Client: The target is a Toprim domain-containing protein from Maribacter sp. ACAM166.

Target sequence: MVVTEGMFDFLSVTNFCHDNKSFLILNSLSFIKSAMRYIEFFKDVELYLDNDKAGKEATKWLLQNHEYCIDRSYFYKEYKDINEMYIARKREKGM

Starting binder: GRKEKILDFNVKSPEEIPAVVFKAQREVAEEFGVSEDDIMLVVPPEKNPDGSYDIRIIFETRPQ

Co-folded model of the target and the binder:
Amino acid sequence: MVVTEGMFDFLSVTNFCHDNKSFLILNSLSFIKSAMRYIEFFKDVELYLDNDKAGKEATKWLLQNHEYCIDRSYFYKEYKDINEMYIARKREKGM
Amino acid sequence: GRKEKILDFNVKSPEEIPAVVFKAQREVAEEFGVSEDDIMLVVPPEKNPDGSYDIRIIFETRPQ
């Protein structure tokens, strides 16, 4: 399962992920606890949350509450989110 | 309370999945009379033997 914070993060991630993954699009960090009812059934949960304070705290909570979570935020460590990184990379390559 | 909706799509290639999901979110938010930020989505795509994809999108509003 791939978890993104926003819809545009989802759109960006689909350029890097394999076809057979389930996706969870939070749209608001207030959904984190209710999202657990879907997350708890997965043994490979990749987290693509924002690099701001709220996003890092949510990532920490998920890592503590579901052992199969994997934090992917290092991939876009210089950006707020994966969408910002994707846009920046696309502009550099003229894509 | 929480509202739930499920939409089913079939697409011929995985490249269509992002656009279908994006458009569906906007339509469901309008139908529910809420912001897109008030809807969580779960998307478990399923590949068919012919290479097409069945896309079930589960939409949930915030619990009250």
């Amino acid at each position: 399962m791939v978890v993104t914070e926003g819809m545009f993060d989802f759109l960006s991630v689909t350029n890097f992920c394999h076809d057979n993954k389930s996706f969870l699009i939070l749209n608001s960090l207030s959904f984190i606890k209710s999202a657990m009812r879907y997350i708890e059934f997965f043994k490979d949960v990749e987290l693509y949350l924002d690099n701001d304070k709220a996003g890092k705290e949510a990532t920490k909570w998920l890592l503590q509450n579901h052992e199969y979570c994997i934090d992917r935020s290092y991939f876009y460590k210089e950006y707020k989110d994966i969408n910002e990184m994707y846009i920046a990379r696309k502009r550099e390559k003229g894509m | 309370g929480r509202k739930e909706k499920i939409l089913d799509f079939n697409v011929k290639s995985p490249e269509e999945i992002p656009a279908v999901v994006f458009k569906a979110q906007r339509e469901v938010a309008e139908e529910f009379g809420v912001s897109e930020d008030d809807i969580m989505l779960v998307v478990p795509p399923e590949k068919n033997p012919d290479g097409s994809y069945d896309i079930r999108i589960i939409f949930e509003t915030r619990p009250q």

Consultant: All structures and outcomes here are computed predictions, untested by experiment.

Client: What does R2S, in a binder loop, do?

Consultant: The calculation is indifferent to it. R2 sits near the target's R37, another positive charge, while serine makes no lasting contact. Removing that possible repulsion brings no gain, so the starting design remains the template, the best design so far and the one on which the next variant is built.

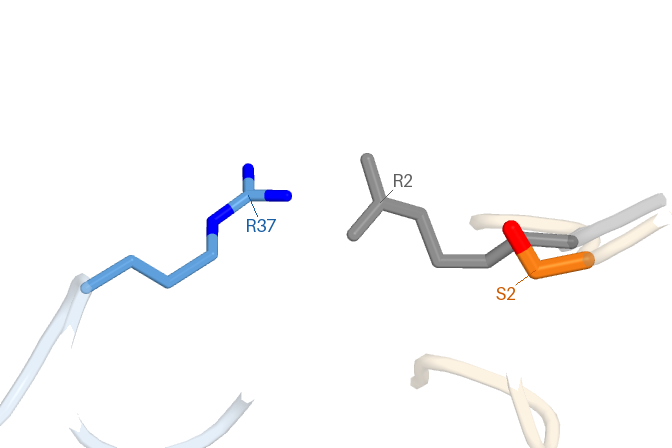
R2S beside target R37, with the old side chain gray, the new one orange and the target blue. Each close-up shows one of several predicted models, with close polar atoms joined by dashes; the text goes by what most predictions agree on, which may be fewer bonds.

Client: What about V43R and E60M, in the binder's second and third strands?

Consultant: This variant is heavily disfavored by the calculation. In the template, V43 forms a backbone hydrogen bond with target F23, while E60 makes a salt bridge to target R37 and both touches and hydrogen-bonds to target Y38. Methionine cannot supply those polar bonds, and a long, charged arginine may disturb the strand pairing. The variant cannot be placed reliably on the target, and neither substitution can be blamed alone.

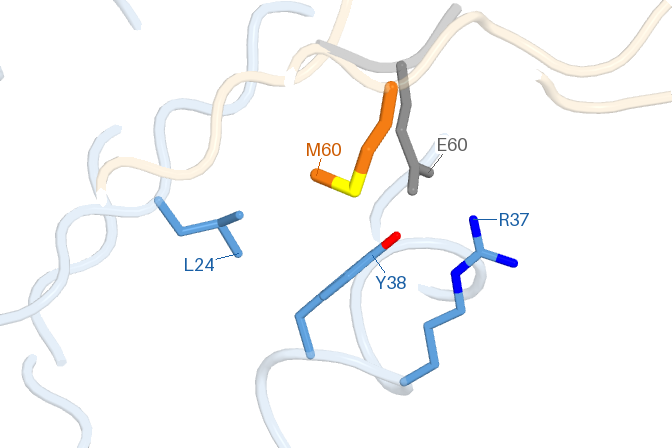
E60M with target L24, R37 and Y38.

Client: And R2G together with L41Y, which lies in the second strand?

Consultant: The expected result is a weaker binder. G2 makes no persistent contact. L41 rests against target M7 and I25 and bonds to the I25 backbone, whereas tyrosine meets target M1, S22, L24, Y38 and F42. Binder E4 gains a salt bridge to target R37, but binder V42 loses its packing against target L24 and Y38, and binder R62 its bond to target S28. The ring may be too bulky for leucine's site.

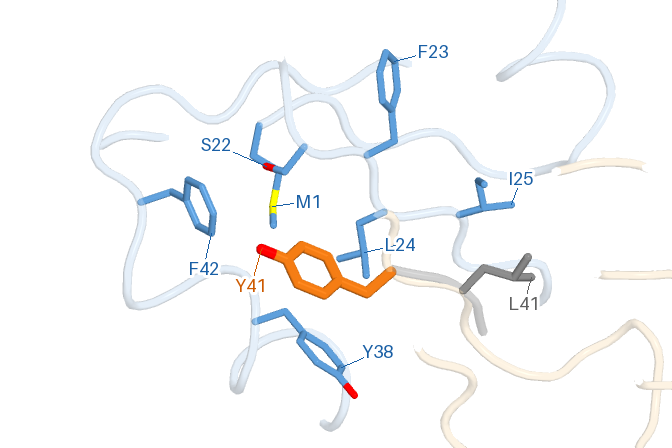
L41Y among target M1, S22, F23, L24, I25, Y38 and F42.

Client: How do F22W, in the first helix, and D38E, in a loop, fare?

Consultant: They come out about level with the template and are not kept. Tryptophan covers target M7, F8 and L11 as phenylalanine does, suggesting that this hydrophobic patch on a target helix accepts a larger ring. Either acid at binder position 38 only grazes target F31.

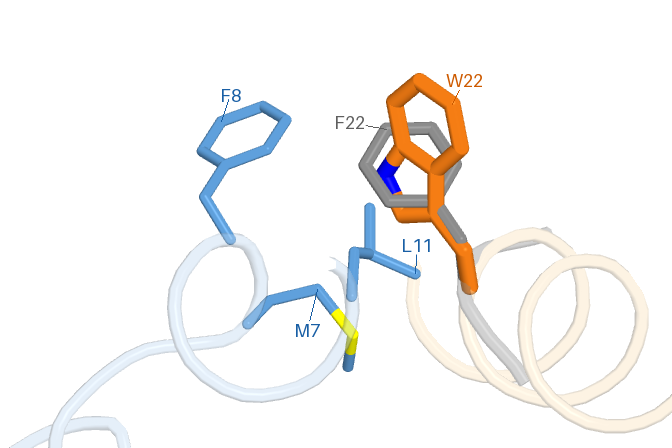
F22W with target M7, F8 and L11.

Client: What does F22M do?

Consultant: The calculation disfavors it. Methionine retains target M7 and L11 but loses F8. It is hydrophobic, but flexible and without a flat ring face, so an aromatic partner for F8 seems to matter beyond hydrophobicity alone.

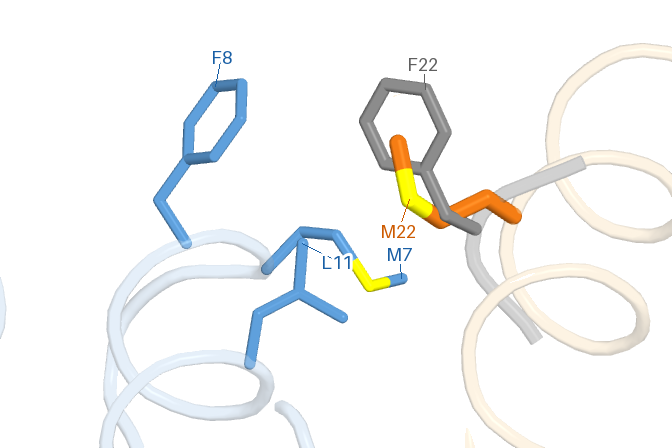
F22M with target M7, F8 and L11.

Client: What about V21H, in the first helix, with E60I?

Consultant: The pair is strongly disfavored, with no dependable placement on the target. V21 lies against target M7 and F10, where histidine may be too large or polar, and isoleucine cannot reproduce E60's polar bonds to target R37 and Y38. Either substitution could be responsible, or both.

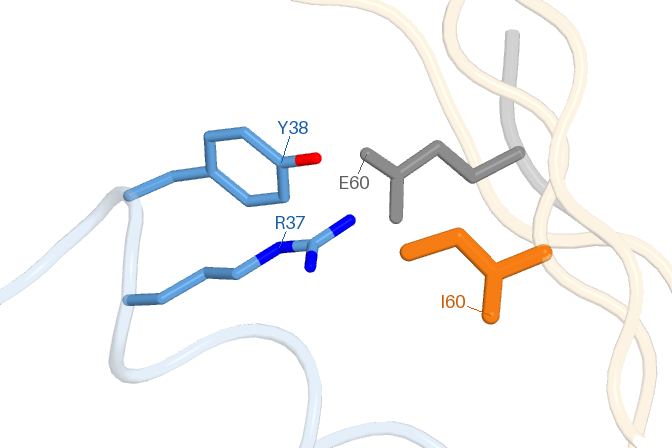
E60I with target R37 and Y38.

Client: And F22V with the second-strand substitution K47S?

Consultant: This variant is expected to bind more weakly. Like methionine, the short valine keeps target M7 and L11 while missing F8. Binder position 47 skims target N20 either way, making valine the likelier cause, though it is not isolated.

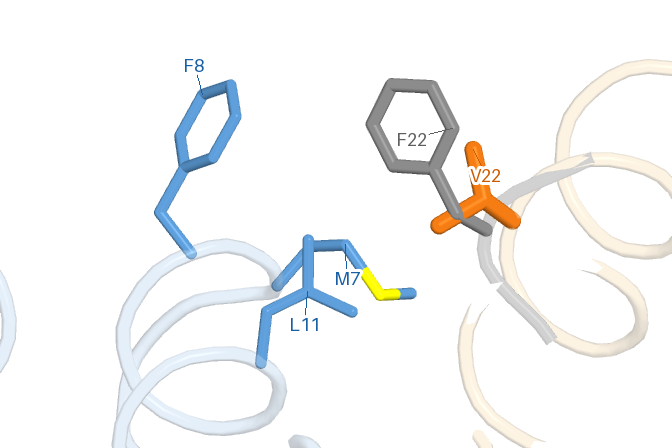
F22V with target M7, F8 and L11.

Client: How does F22Q fare?

Consultant: It is disfavored by the calculation, so the template keeps F22. Where phenylalanine sits firmly against target M7, F8 and L11, glutamine makes only glancing contact with all three. Its polar amide is probably a poor match for these nonpolar side chains, and it offers no ring to lay against F8.

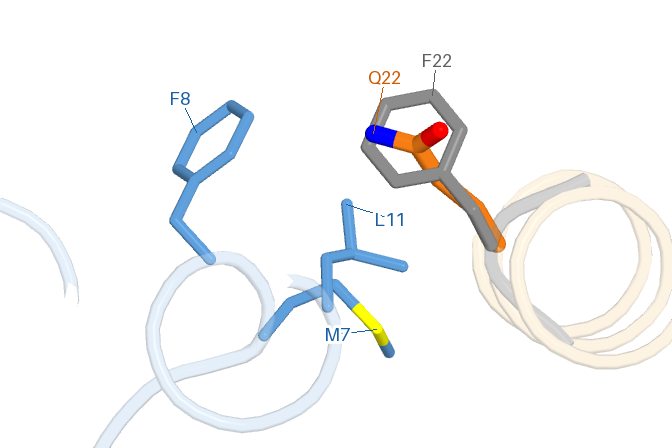
F22Q with target M7, F8 and L11.

Client: What happens with P14A and Q25Y, both in the first helix?

Consultant: The pair is favored by the calculation, and this variant becomes the template. Q25 touches target M7 and hydrogen-bonds to target N27; tyrosine lies against both, although binder V21 loses its M7 contact. Binder position 14 only brushes target D19 before and after. The ring's broader surface is a plausible explanation, but the substitutions are not separated.

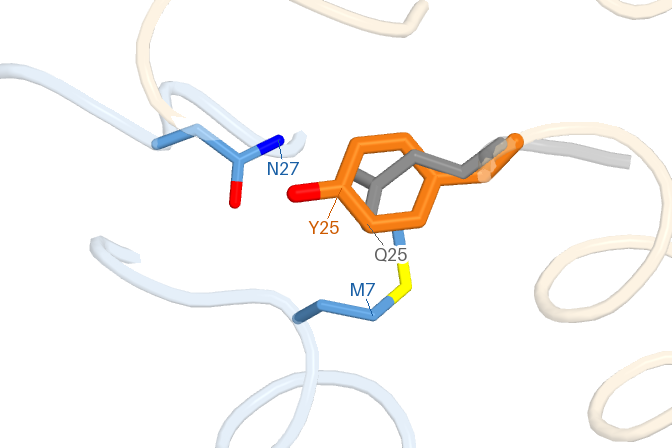
Q25Y with target M7 and N27.

Client: And M40L with V43N, both in the second strand?

Consultant: A much weaker binder is predicted, with no trustworthy placement. M40 spans target L24, L26, F31, A35 and Y38, a largely hydrophobic surface that branched leucine may fit poorly. Asparagine is less suited to strands than valine and could disturb pairing with target F23. The two effects cannot be told apart.

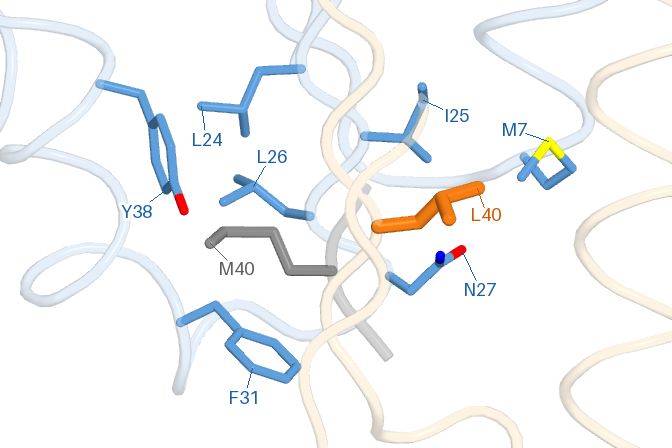
M40L laid onto the earlier design's pose, with target residues including L24, L26, F31 and Y38.

Client: What about D37H, in a loop?

Consultant: Predicted binding is essentially unchanged. Aspartate lightly brushes target N27, S28 and F31, while histidine hydrogen-bonds to the N27 backbone. The extra bond brings no evident benefit, and the template stays.

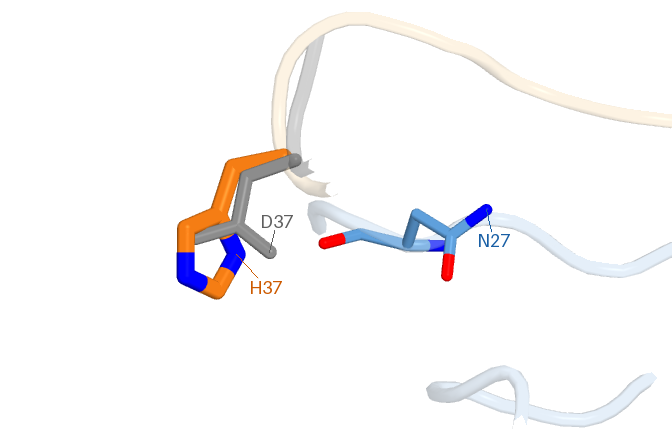
D37H with target N27.

Client: How does I58F, in the third strand, fare?

Consultant: The variant is expected to be a stronger binder, and the substitution is carried forward. The contacts do not explain why: isoleucine sits against target Y38, while phenylalanine hardly reaches it.

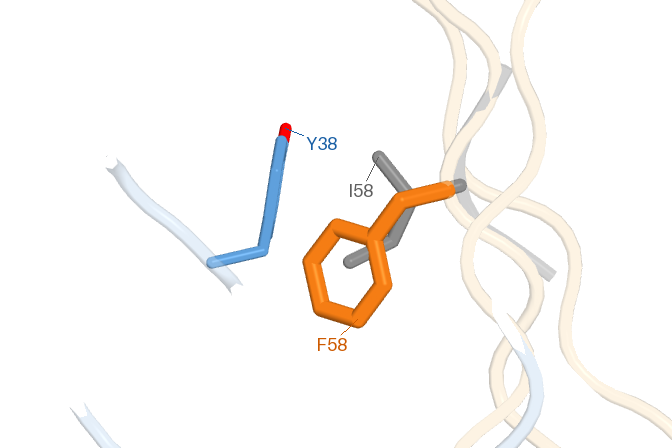
I58F with target Y38.

Client: And L41Y with the loop substitution R62P?

Consultant: The calculation strongly disfavors them, and the binder shifts. Tyrosine again leaves target M7 and I25 for M1, L24, Y38 and F42. Proline touches target F31 and S34 but lacks arginine's hydrogen bonds to target S28 and S30. Binder Y25 loses target N27, and the backbone bond to N27 passes from binder I39 to D38. Both L41Y variants lose the I25 pairing, which suggests a poor fit, though neither tests tyrosine alone.

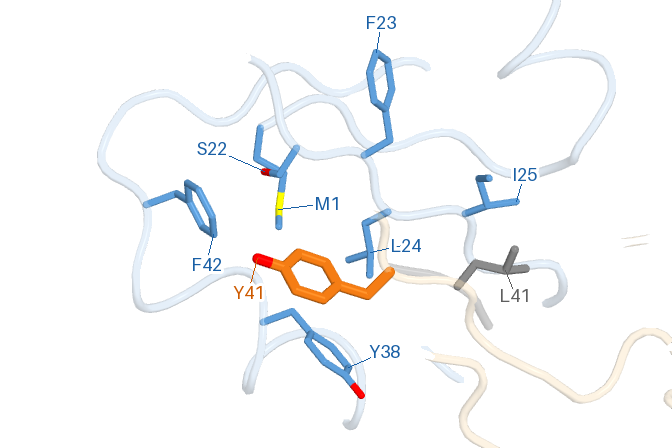
L41Y among target M1, S22, F23, L24, I25, Y38 and F42.

Client: What do V21A and E60Q do?

Consultant: The calculation favors them, giving a new template. Alanine keeps valine's contact with target F10, which binder P18 now also reaches. Glutamine replaces the salt bridge to target R37 with a hydrogen bond, so a charge appears unnecessary there. Neither substitution can take sole credit.

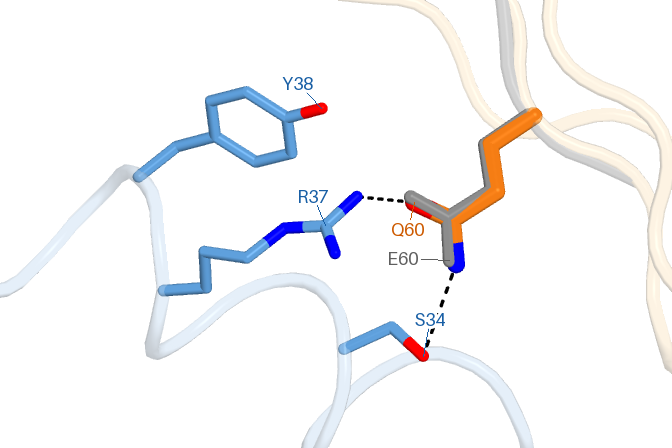
E60Q with target S34, R37 and Y38.

Client: And P49E, in a loop?

Consultant: It makes no appreciable difference to the prediction and is not kept. Neither residue consistently meets the target, so the added charge presumably has no partner there.

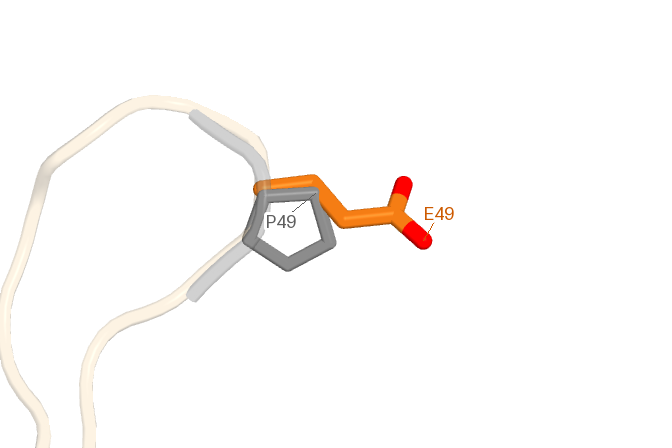
P49E, with no target residue near enough to draw.

Client: What about L41V and P44L, in the second strand?

Consultant: Stronger binding is expected, and both join the template. Valine, which generally suits strands, preserves leucine's contacts with target M7 and I25, including the backbone bond. L44 grazes target S22, as proline does, and also F42. Binder V43 now lies against target F23, and binder P45 against target K21 and S22, so together the substitutions may seat the strand more closely.

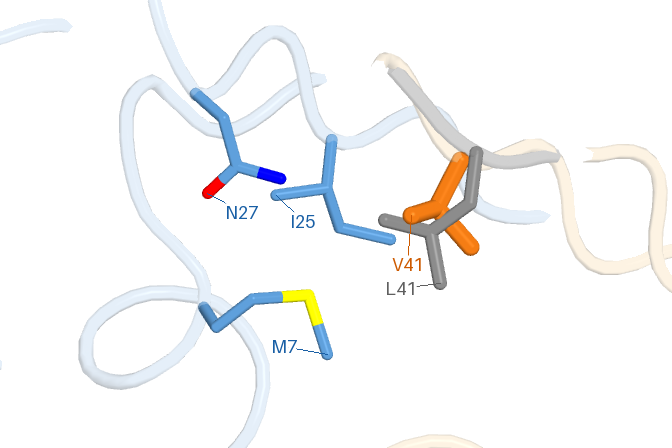
L41V with target M7, I25 and N27.

Client: How does R2P with F58I fare?

Consultant: The calculation has no preference, so the template stays. Proline removes the charge near target R37 without adding contact. Both residues at binder position 58 now rest on target Y38, and binder Q60 gains packing and a hydrogen bond there.

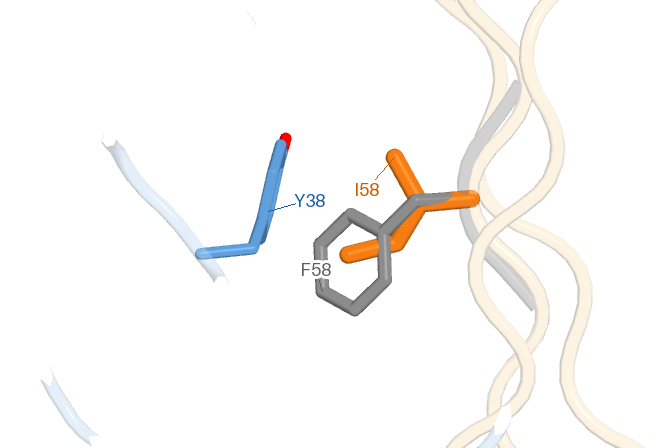
F58I with target Y38.

Client: And L7K, in the first strand, with F58I?

Consultant: This too is predicted to roughly match the template. Binder position 7 has no lasting contact with the target as either residue, and I58 retains target Y38. Binder Q60 gains the same Y38 contacts, while binder Y53 loses a hydrogen bond to target N20.

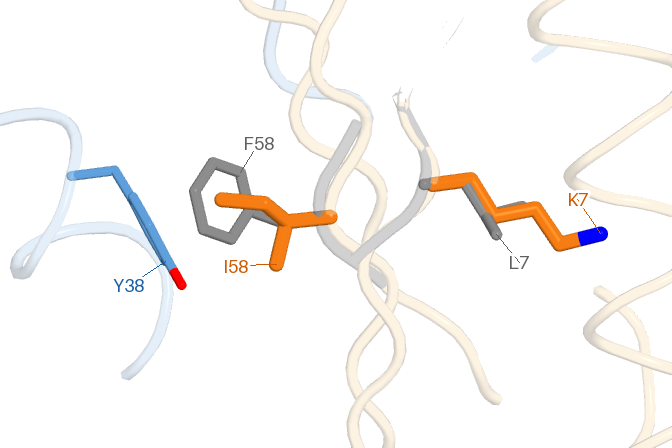
F58I and L7K, with target Y38.

Client: What about F58I alone?

Consultant: It is neither favored nor disfavored, so F58 stays. Contact with target Y38 persists, binder Q60 gains a hydrogen bond to that residue, and binder Y53 loses its bond to target N20. Phenylalanine's earlier advantage may depend on the surrounding sequence.

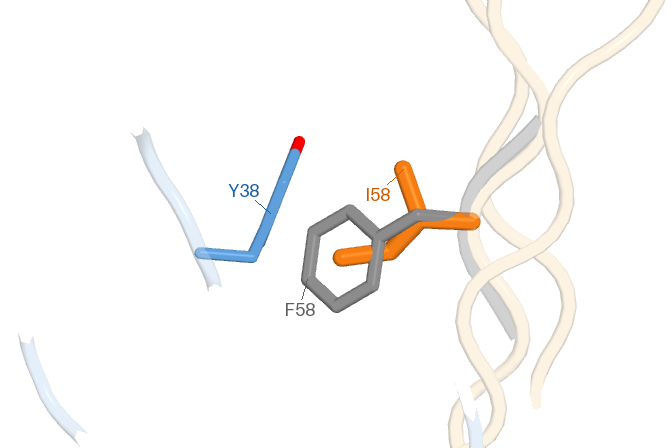
F58I with target Y38.

Client: Which design is best overall?

Consultant: The one carrying P14A, V21A, Q25Y, L41V, P44L, I58F and E60Q. It is expected to bind far more strongly than the start, and its interface is confidently modelled.

Final binder: GRKEKILDFNVKSAEEIPAVAFKAYREVAEEFGVSEDDIMVVVLPEKNPDGSYDIRIFFQTRPQ

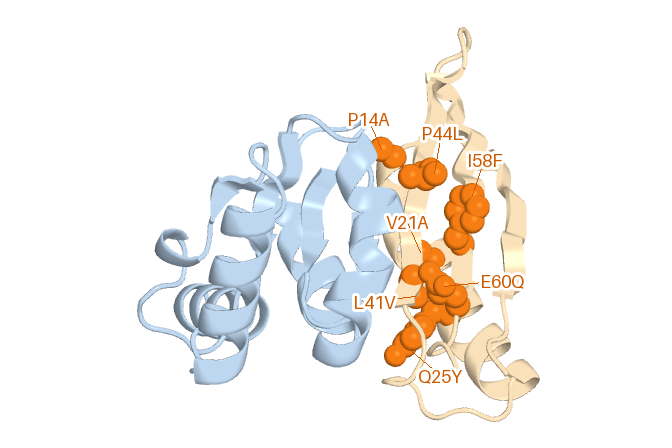
The final complex, with the target pale blue, the binder pale orange and side chains that differ from the start as orange spheres.

Client: What does this target want from a binder?

Consultant: The predictions favor a strand paired through binder positions 41 and 43 with target I25 and F23. It carries valines at 41 to 43 and methionine at 40, which reaches the hydrophobic surface around target L24, F31 and Y38.

On the binder's helix, they favor an aromatic ring at 22 against target M7, F8 and L11. Tyrosine at 25 covers target M7 and N27, alanine at 21 meets target F10 and, on the third strand, glutamine at 60 offers a polar partner for target R37. Like valine at 41 and leucine at 44, these three belong to favored pairs, so their individual value is less certain. Position 58 accepts phenylalanine or isoleucine against target Y38 in the final context.

The predictions argue against non-aromatic residues at binder position 22 and tyrosine at 41. Polar residues at 43 and hydrophobic ones at 60 also deserve caution, though like that tyrosine they appear only in paired substitutions.